Mutating a minibinder against a Roseobacteraceae ester cyclase

The starting design is a 63-residue minibinder with two strands and two helices, sitting against a strand near the C-terminus of an ester cyclase from Roseobacteraceae. All structures and binding outcomes here are computed predictions, not measurements.

Target sequence: MAQKRDIAQEFLDRVWRHEDVSAIYEMFSGAASIQGLEEVDQIGPDEFRAFHRMMTAQFSDIRHTILLAVEDGPWLAILCDITAVYRKDGTKVATRSQIMMRHDGDKIVEAHNQLSLIPIFEAIGRLPPRTLDLCLLGTKLEVQRKL

Starting binder: SGWVLAIVDSKGNATPFKLLDDVDENVPKDARKEFARILYNRYKRTGSASKNLLEYLKDIIDA

In silico complex, binder last:
């Protein structure tokens, strides 16, 4: 329990708080399957690295606090609070994430994420407040050419 | 021309509320292109994006 949880906290701190890209490639197997960061589709460490670059370009001081950890064999499941600072104007943002990770030795070979990005984008004004509620009420959003 | 995100009402009328070309200056241009390429390829494979979204992503990639 403590070993996997401590390793997970160290990974999150290195990757996100310290923006250490090498930690991504040290902790994930090169063939690792990662789901759920922004879609349900499976991605590899290179796509995770691209996502990481987008997030760290826009946000600083990205911190994870593990609230719960459950271990079962090679699996660790964690619930995290996440805080960050929007670089453009200093707005403090917060969200929550669930991450299930399967280990083979000291490498992560499979990960499943439920990451709530909507609250972050609402907080910085990129989305209207309560966008999910509007969608549940039937509101349709479309990408269109500007006329 | 440019791109917008619009709210569409029950009658099909679209009201723009966000300029998609008004991008956060902190995002490096090459990082934006790289991520757009990843999204474009994913959505082409899965069929999970509108024609307009694909065209928008292509414009980013080609810019």
């Amino acid at each position: 329990m403590a070993q996997k949880r401590d390793i997970a906290q160290e990974f999150l701190d290195r990757v996100w708080r310290h923006e250490d890209v090498s930690a991504i490639y040290e902790m994930f197997s090169g063939a690792a399957s990662i789901q759920g960061l922004e879609e349900v589709d499976q991605i590899g460490p290179d796509e995770f690295r691209a996502f990481h670059r987008m997030m760290t370009a826009q946000f600083s001081d990205i911190r994870h606090t593990i609230l719960l950890a459950v271990e079962d064999g090679p699996w660790l499941a964690i619930l995290c609070d996440i805080t960050a600072v929007y670089r453009k104007d200093g707005t403090k943002v917060a969200t929550r994430s669930q991450i299930m990770m399967r280990h083979d030795g000291d490498k992560i070979v499979e990960a499943h994420n439920q990451l709530s990005l909507i609250p972050i984008f609402e907080a910085i004004g990129r989305l209207p407040p309560r966008t999910l509620d509007l969608c549940l009420l039937g509101t349709k959003l479309e990408v269109q050419r500007k006329l | 021309s440019g791109w917008v995100l619009a709210i569409v009402d029950s009658k099909g009328n679209a009201t723009p509320f966000k300029l998609l070309d008004d991008v956060d200056e902190n995002v490096p241009k090459d990082a934006r292109k790289e991520f757009a390429r990843i999204l474009y390829n994913r959505y082409k494979r899965t069929g999970s994006a509108s024609k307009n979204l694909l065209e928008y992503l292509k414009d980013i990639i080609d810019a």

The binder's first strand pairs with the target's, with backbone hydrogen bonds running from binder G2, V4, A6 and V8 to target K146, Q144, E142 and K140, respectively. The binder's first helix lies across a target helix, placing F35 against target A50, F51 and M54. Its second helix reaches target V143 and R145. Each variant is compared with the current lead, which at first is this starting design.

1. T46K changes a threonine in the binder's first helix that only grazes target D41. The variant is predicted to be neither a stronger nor a weaker binder, so the lead stays. The lysine forms a salt bridge with target E39 and rests against D41. A positive charge suits this acidic loop, but an exposed ion pair may earn little more than it costs to displace water and restrain a flexible side chain.

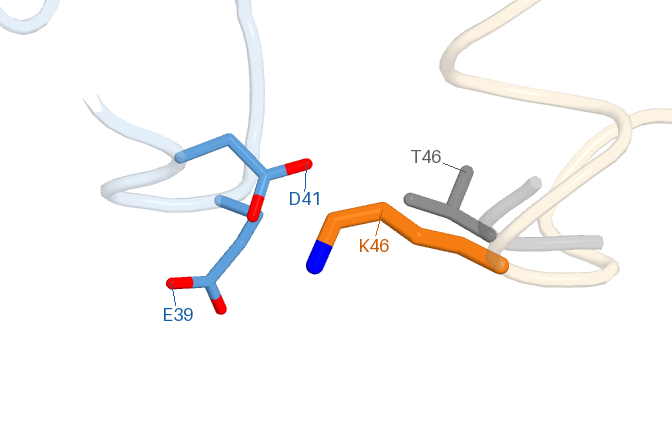
T46K beside target E39 and D41, with the old side chain in gray, the new one in orange and target residues in blue. Only one of the repeated predictions is pictured each time, with dashes for its possible hydrogen bonds; the description keeps to bonds found in a majority of the models.

2. R32F replaces an arginine in the first helix that makes only glancing contact with target M54. The predicted binding call is a gain, and R32F becomes the current lead. The phenylalanine itself still only brushes M54. Elsewhere, binder F17 trades target L141 for R126 and L127, binder A6 picks up target Q144, and binder L5 loses target E142. An aromatic ring is a reasonable neighbor for methionine, but the benefit may come indirectly, from how the binder settles.

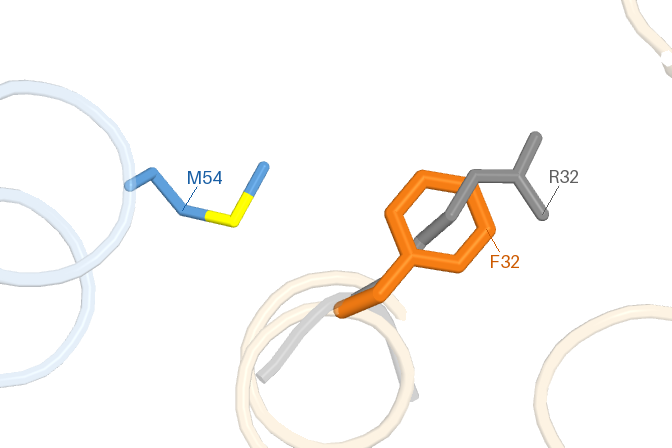
R32F next to target M54.

3. I7H alters a first-strand isoleucine that sits against target L141. Relative to the current lead, predicted binding deteriorates sharply, and the mutation is dropped. The histidine contacts target T139 instead, and the contacts that binder A6 and F17 gained with R32F disappear. A polar ring is probably a poor substitute for a branched hydrocarbon beside leucine, and isoleucine is also the better strand former.

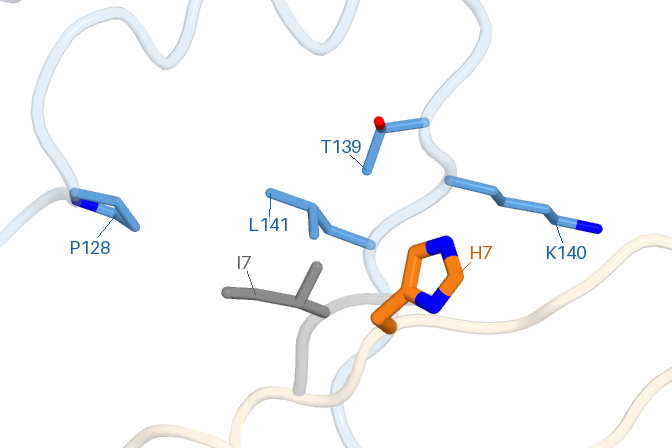
I7H among target P128, T139, K140 and L141.

4. L53W enlarges a second-helix leucine that just reaches target V143. With it, the modelled binder holds the target far less firmly, so the leucine stays. Both the tryptophan and binder Y56 now lie against V143, which means the contacts alone don't explain the loss. One possibility is that the bulky ring disturbs the binder's own packing.

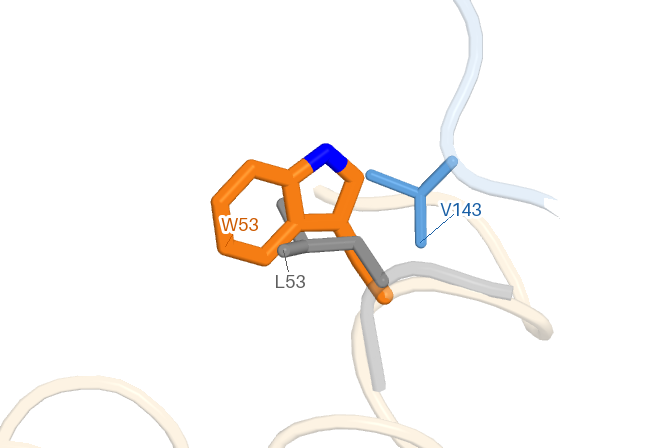
L53W near target V143.

5. D21K reverses the charge of a binder loop residue that has no consistent target contact in the current lead. This variant is predicted to be the weaker binder and is set aside. The lysine finds no partner either, while binder F17 and K18 lose contact with target R126. Target K146 is nearby, so a less favorable charge environment is a plausible cause.

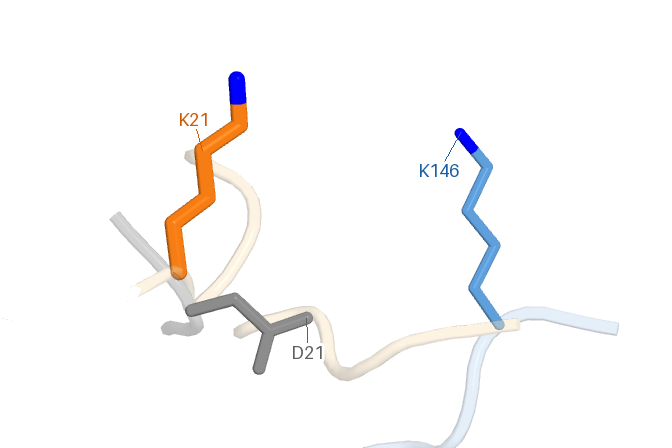
D21K and target K146.

6. D59Q neutralizes a second-helix aspartate that forms a salt bridge with target R145. The computed binding call is no change, and the lead keeps D59. The glutamine only skims R145, while a salt bridge appears between binder R42 and target E47. Either the original ion pair is worth little or the new one offsets its loss.

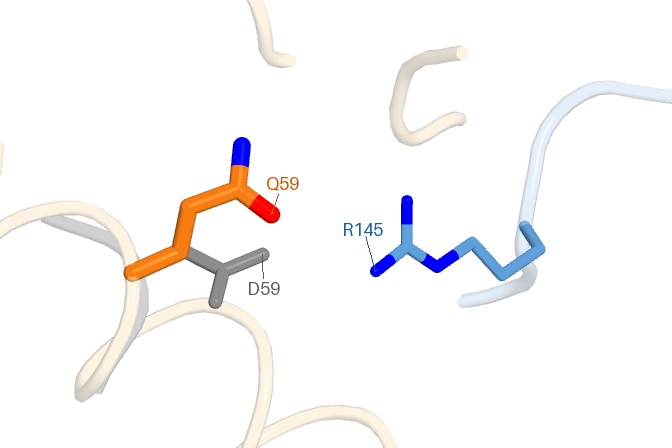
D59Q beside target R145.

7. V8E mutates a first-strand valine that hydrogen-bonds to the backbone of target K140 and lies against the K140 and E142 side chains. Predicted binding falls far below the current lead's, and the valine is retained. The glutamate keeps the backbone bond and adds a salt bridge to K140, but it also brings a negative charge close to E142. Binder I7 loses target L141, and binder F17 shifts from target R126 and L127 to L141. Repulsion, along with the loss of a strand-favoring residue, likely outweighs the new ion pair.

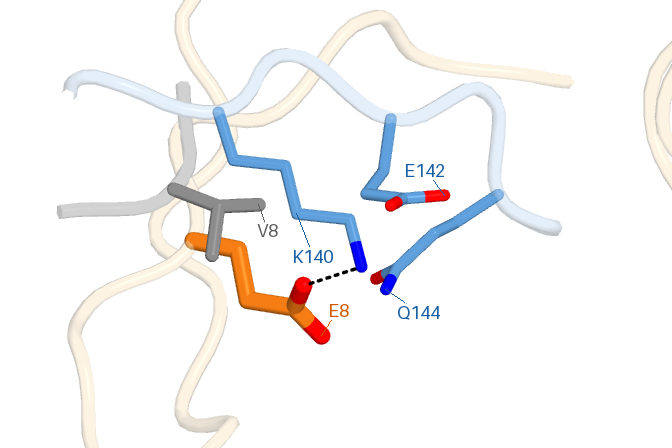
V8E with target K140, E142 and Q144.

8. W3Q replaces the first-strand tryptophan that spans target V143, Q144 and R145. In the prediction, the binder's hold becomes much less firm, and the lead is unchanged. Glutamine keeps only V143. Binder K18, L19 and L20 also lose their contacts with target R126, K146 and V143, respectively, while binder D22 and D24 meet target K88. The broad ring probably anchors this end of the strand pair in a way a slim, polar side chain cannot.

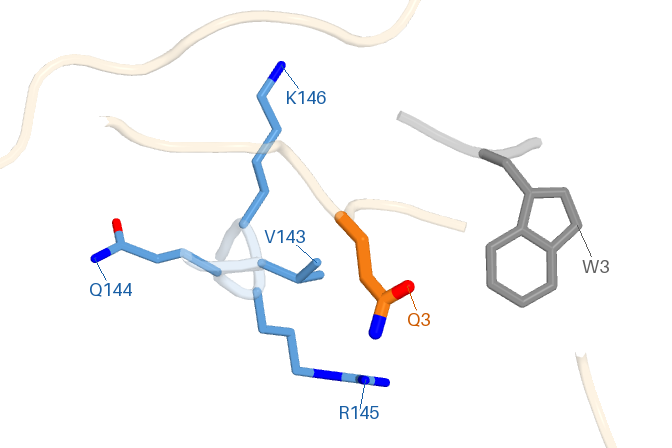
W3Q with target V143, Q144, R145 and K146, with the old binder laid onto the new pose.

9. A31P changes a first-helix alanine that rests against target R53. The result is predicted to be a far weaker binder and is not carried forward. Proline still touches R53, but binder D30 loses its salt bridge to that arginine, and binder V27 and D24 lose target M54 and Q58, respectively. Proline lacks a backbone NH and restricts backbone geometry, so it may distort the start of the helix and the loop leading into it.

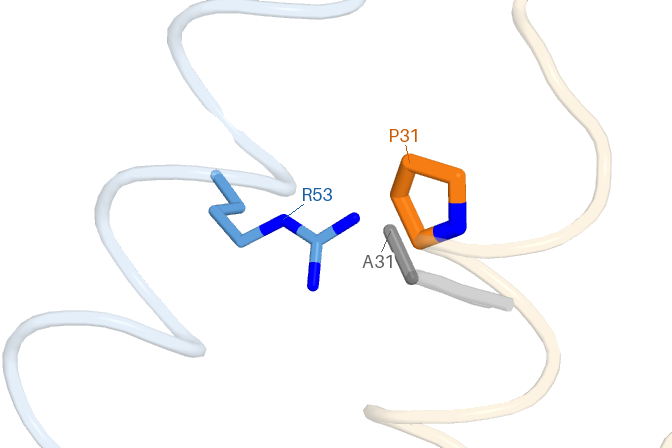
A31P against target R53.

10. A6R lengthens a first-strand alanine that bonds to the backbone of target E142 and touches Q144. The predicted call is a loss, so the alanine stays. The arginine preserves both contacts and adds a hydrogen bond to Q144, but binder V8 loses its packing against target K140 and binder K18 loses target R126. Fitting in the long side chain may cost more than the extra bond returns.

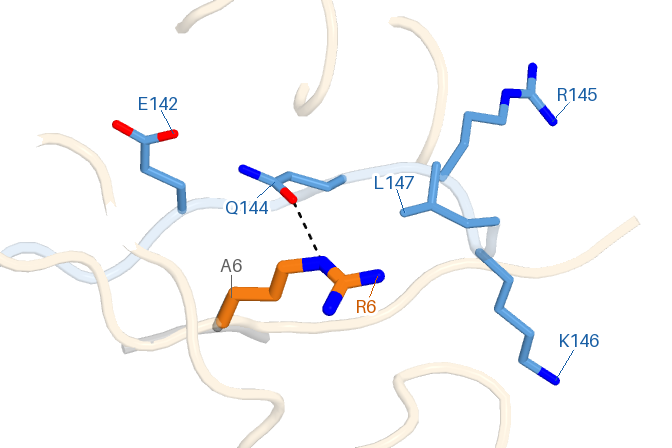
A6R with target E142, Q144, R145, K146 and L147.

11. K11D reverses the charge of a binder loop lysine with no persistent target contact. Computed binding improves, making R32F+K11D the current lead. The aspartate has no target partner either. Binder L5 gains target L141 and binder F17 gains target G125, while binder D24 loses target Q58. The effect is presumably indirect: aspartate often suits tight turns and may help position the two binder strands, or the shift in net charge may help.

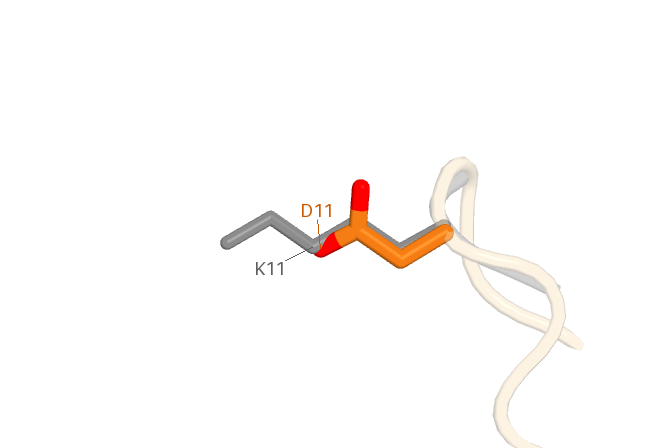
K11D, with no target residue close enough to be drawn.

12. N26E changes a binder loop asparagine that lightly contacts target A57, R87 and K88. The binder is predicted to hold the target less firmly, and N26 is kept. The glutamate lies against R87 but forms no salt bridge, despite the basic neighbors. The contacts offer no clear explanation, though asparagine may better suit the loop's shape.

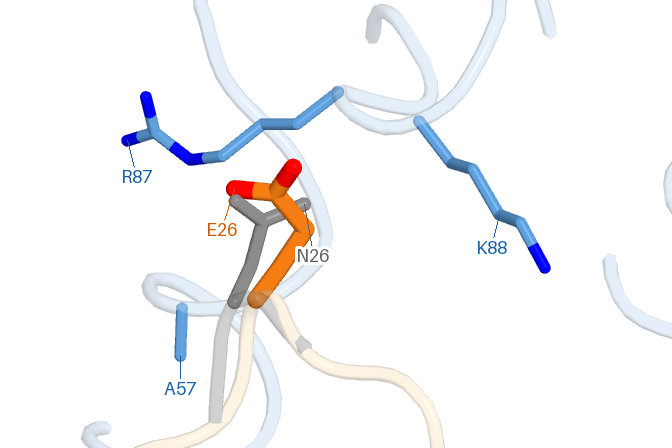
N26E near target A57, R87 and K88.

13. K18F replaces a second-strand lysine that leans on target R126. The variant is predicted to bind about as strongly as the current lead, which stays in place. Phenylalanine keeps the R126 contact, and binder F32 now sits more fully against target M54. Swapping a positive charge for a ring beside arginine is chemically reasonable, yet brings no clear benefit here.

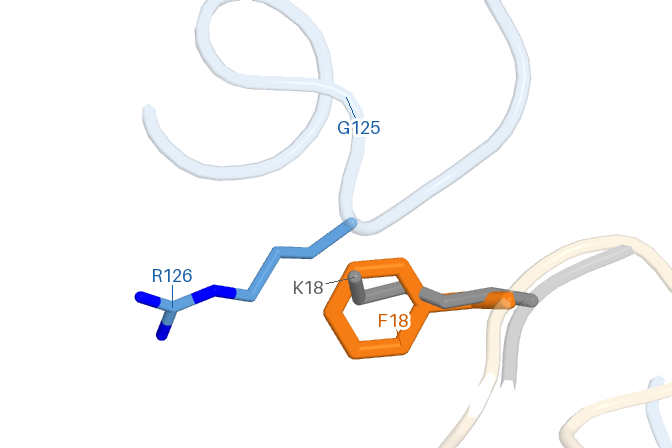
K18F beside target G125 and R126.

14. D21K+E34S+R42Q changes three charged binder residues. In the current lead, loop residue D21 now forms a salt bridge with target K146. In the first helix, E34 pairs with target R49 and R53 and touches A50, while R42 pairs with target E38 and E47. The predicted binding call is a large loss, and none of the three is kept. All those salt bridges vanish: K21 and S34 have no lasting contacts, and Q42 only brushes target E39, V40 and D41. Losing so much charge pairing is the likely cause. D21K was already unfavorable alone on an earlier lead, but the individual shares can't be separated.

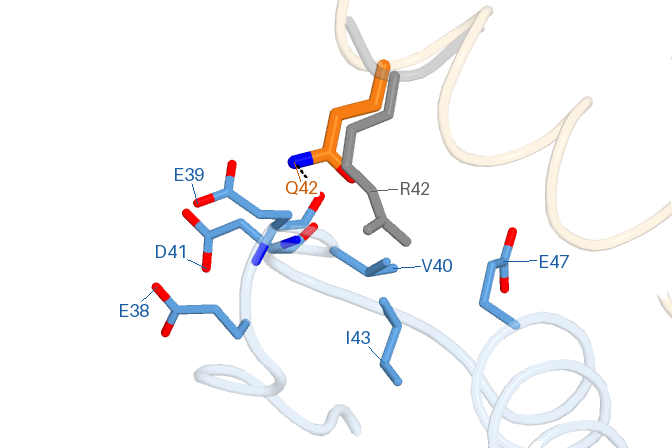
R42Q, one of the three mutations, with target E38, E39, V40, D41, I43 and E47.

15. K18F+L19D+V23I changes two second-strand residues and a loop residue. Binder K18 touches target R126, L19 lies against target K146, and V23 has no regular target contact. Predicted binding improves, and all three enter the current lead. F18 stays against R126, D19 forms a salt bridge with K146, and I23 still has no target partner. Since K18F alone made little difference, the new ion pair is an appealing explanation, but neither L19D nor V23I is tested separately.

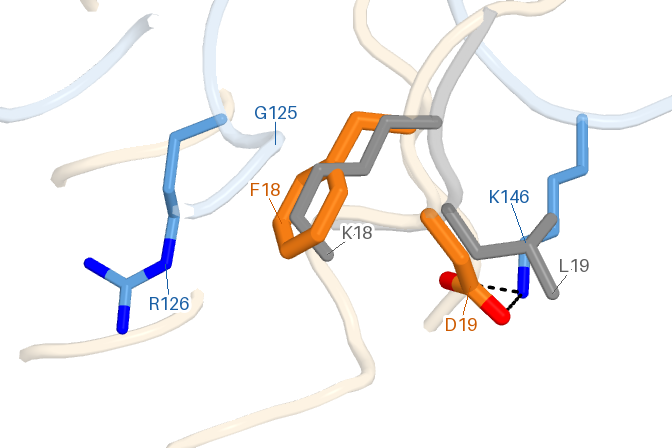
K18F and L19D with target G125, R126 and K146.

16. F18Q replaces the newly introduced phenylalanine, which rests on target R126. The modelled binder holds the target about as firmly as before, so the lead keeps F18. Glutamine only grazes target G125 and R126. With lysine, phenylalanine and glutamine behaving similarly in their respective comparisons, this position seems to contribute little through its side chain.

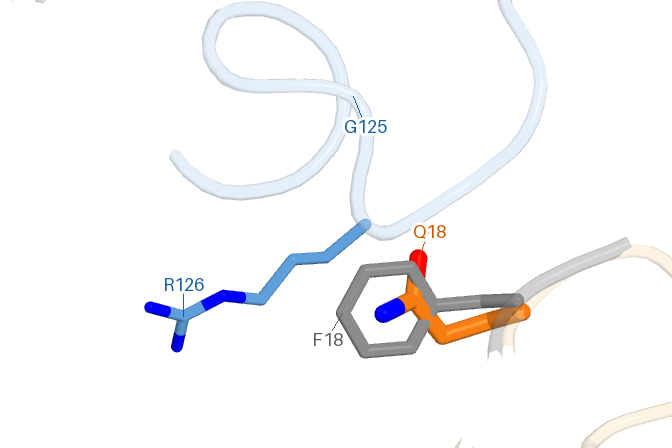
F18Q near target G125 and R126.

The best design overall is variant 15, which carries K11D+K18F+L19D+V23I+R32F. It is predicted to bind far better than the starting design, with a confidently modelled interface.

Final binder: SGWVLAIVDSDGNATPFFDLDDIDENVPKDAFKEFARILYNRYKRTGSASKNLLEYLKDIIDA

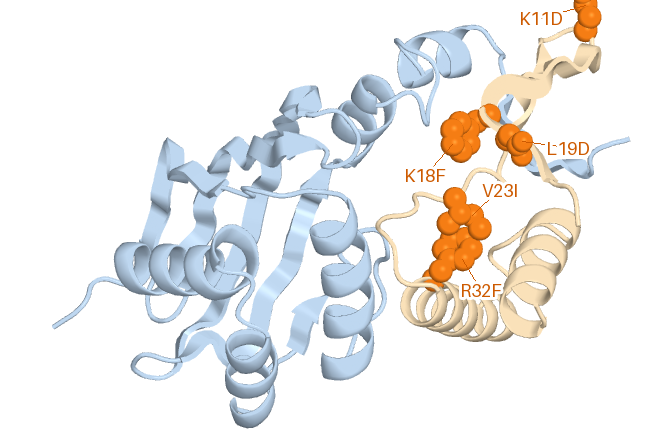
The final complex, with the target in pale blue, the binder in pale orange and the side chains that differ from the start as orange spheres.

Against this target, the predictions favor a binder strand paired with target K140 through K146. They prefer a large aromatic at binder position 3, a small residue at 6, and branched nonpolar residues at 7 and 8. The final model also places binder F17 against the target loop from G125 to P128, and binder F32 and F35 against target M54, with F35 reaching A50 and F51 too. Of those three rings, only F32 is tested, and it is favored over arginine.

Around this core, the predictions favor matching charges: binder D19 and D21 toward target K146, binder E34 toward target R53, and binder R42 toward target E47, though most of that evidence comes from combined mutations. Aspartate is preferred over lysine at binder position 11, away from the interface, while positions 18, 46 and 59 tolerate the changes tried. They disfavor proline at binder position 31, tryptophan at 53, glutamate at 26, lysine at 21, and the polar or charged replacements tried in the pairing strand, even where these add a hydrogen bond or salt bridge.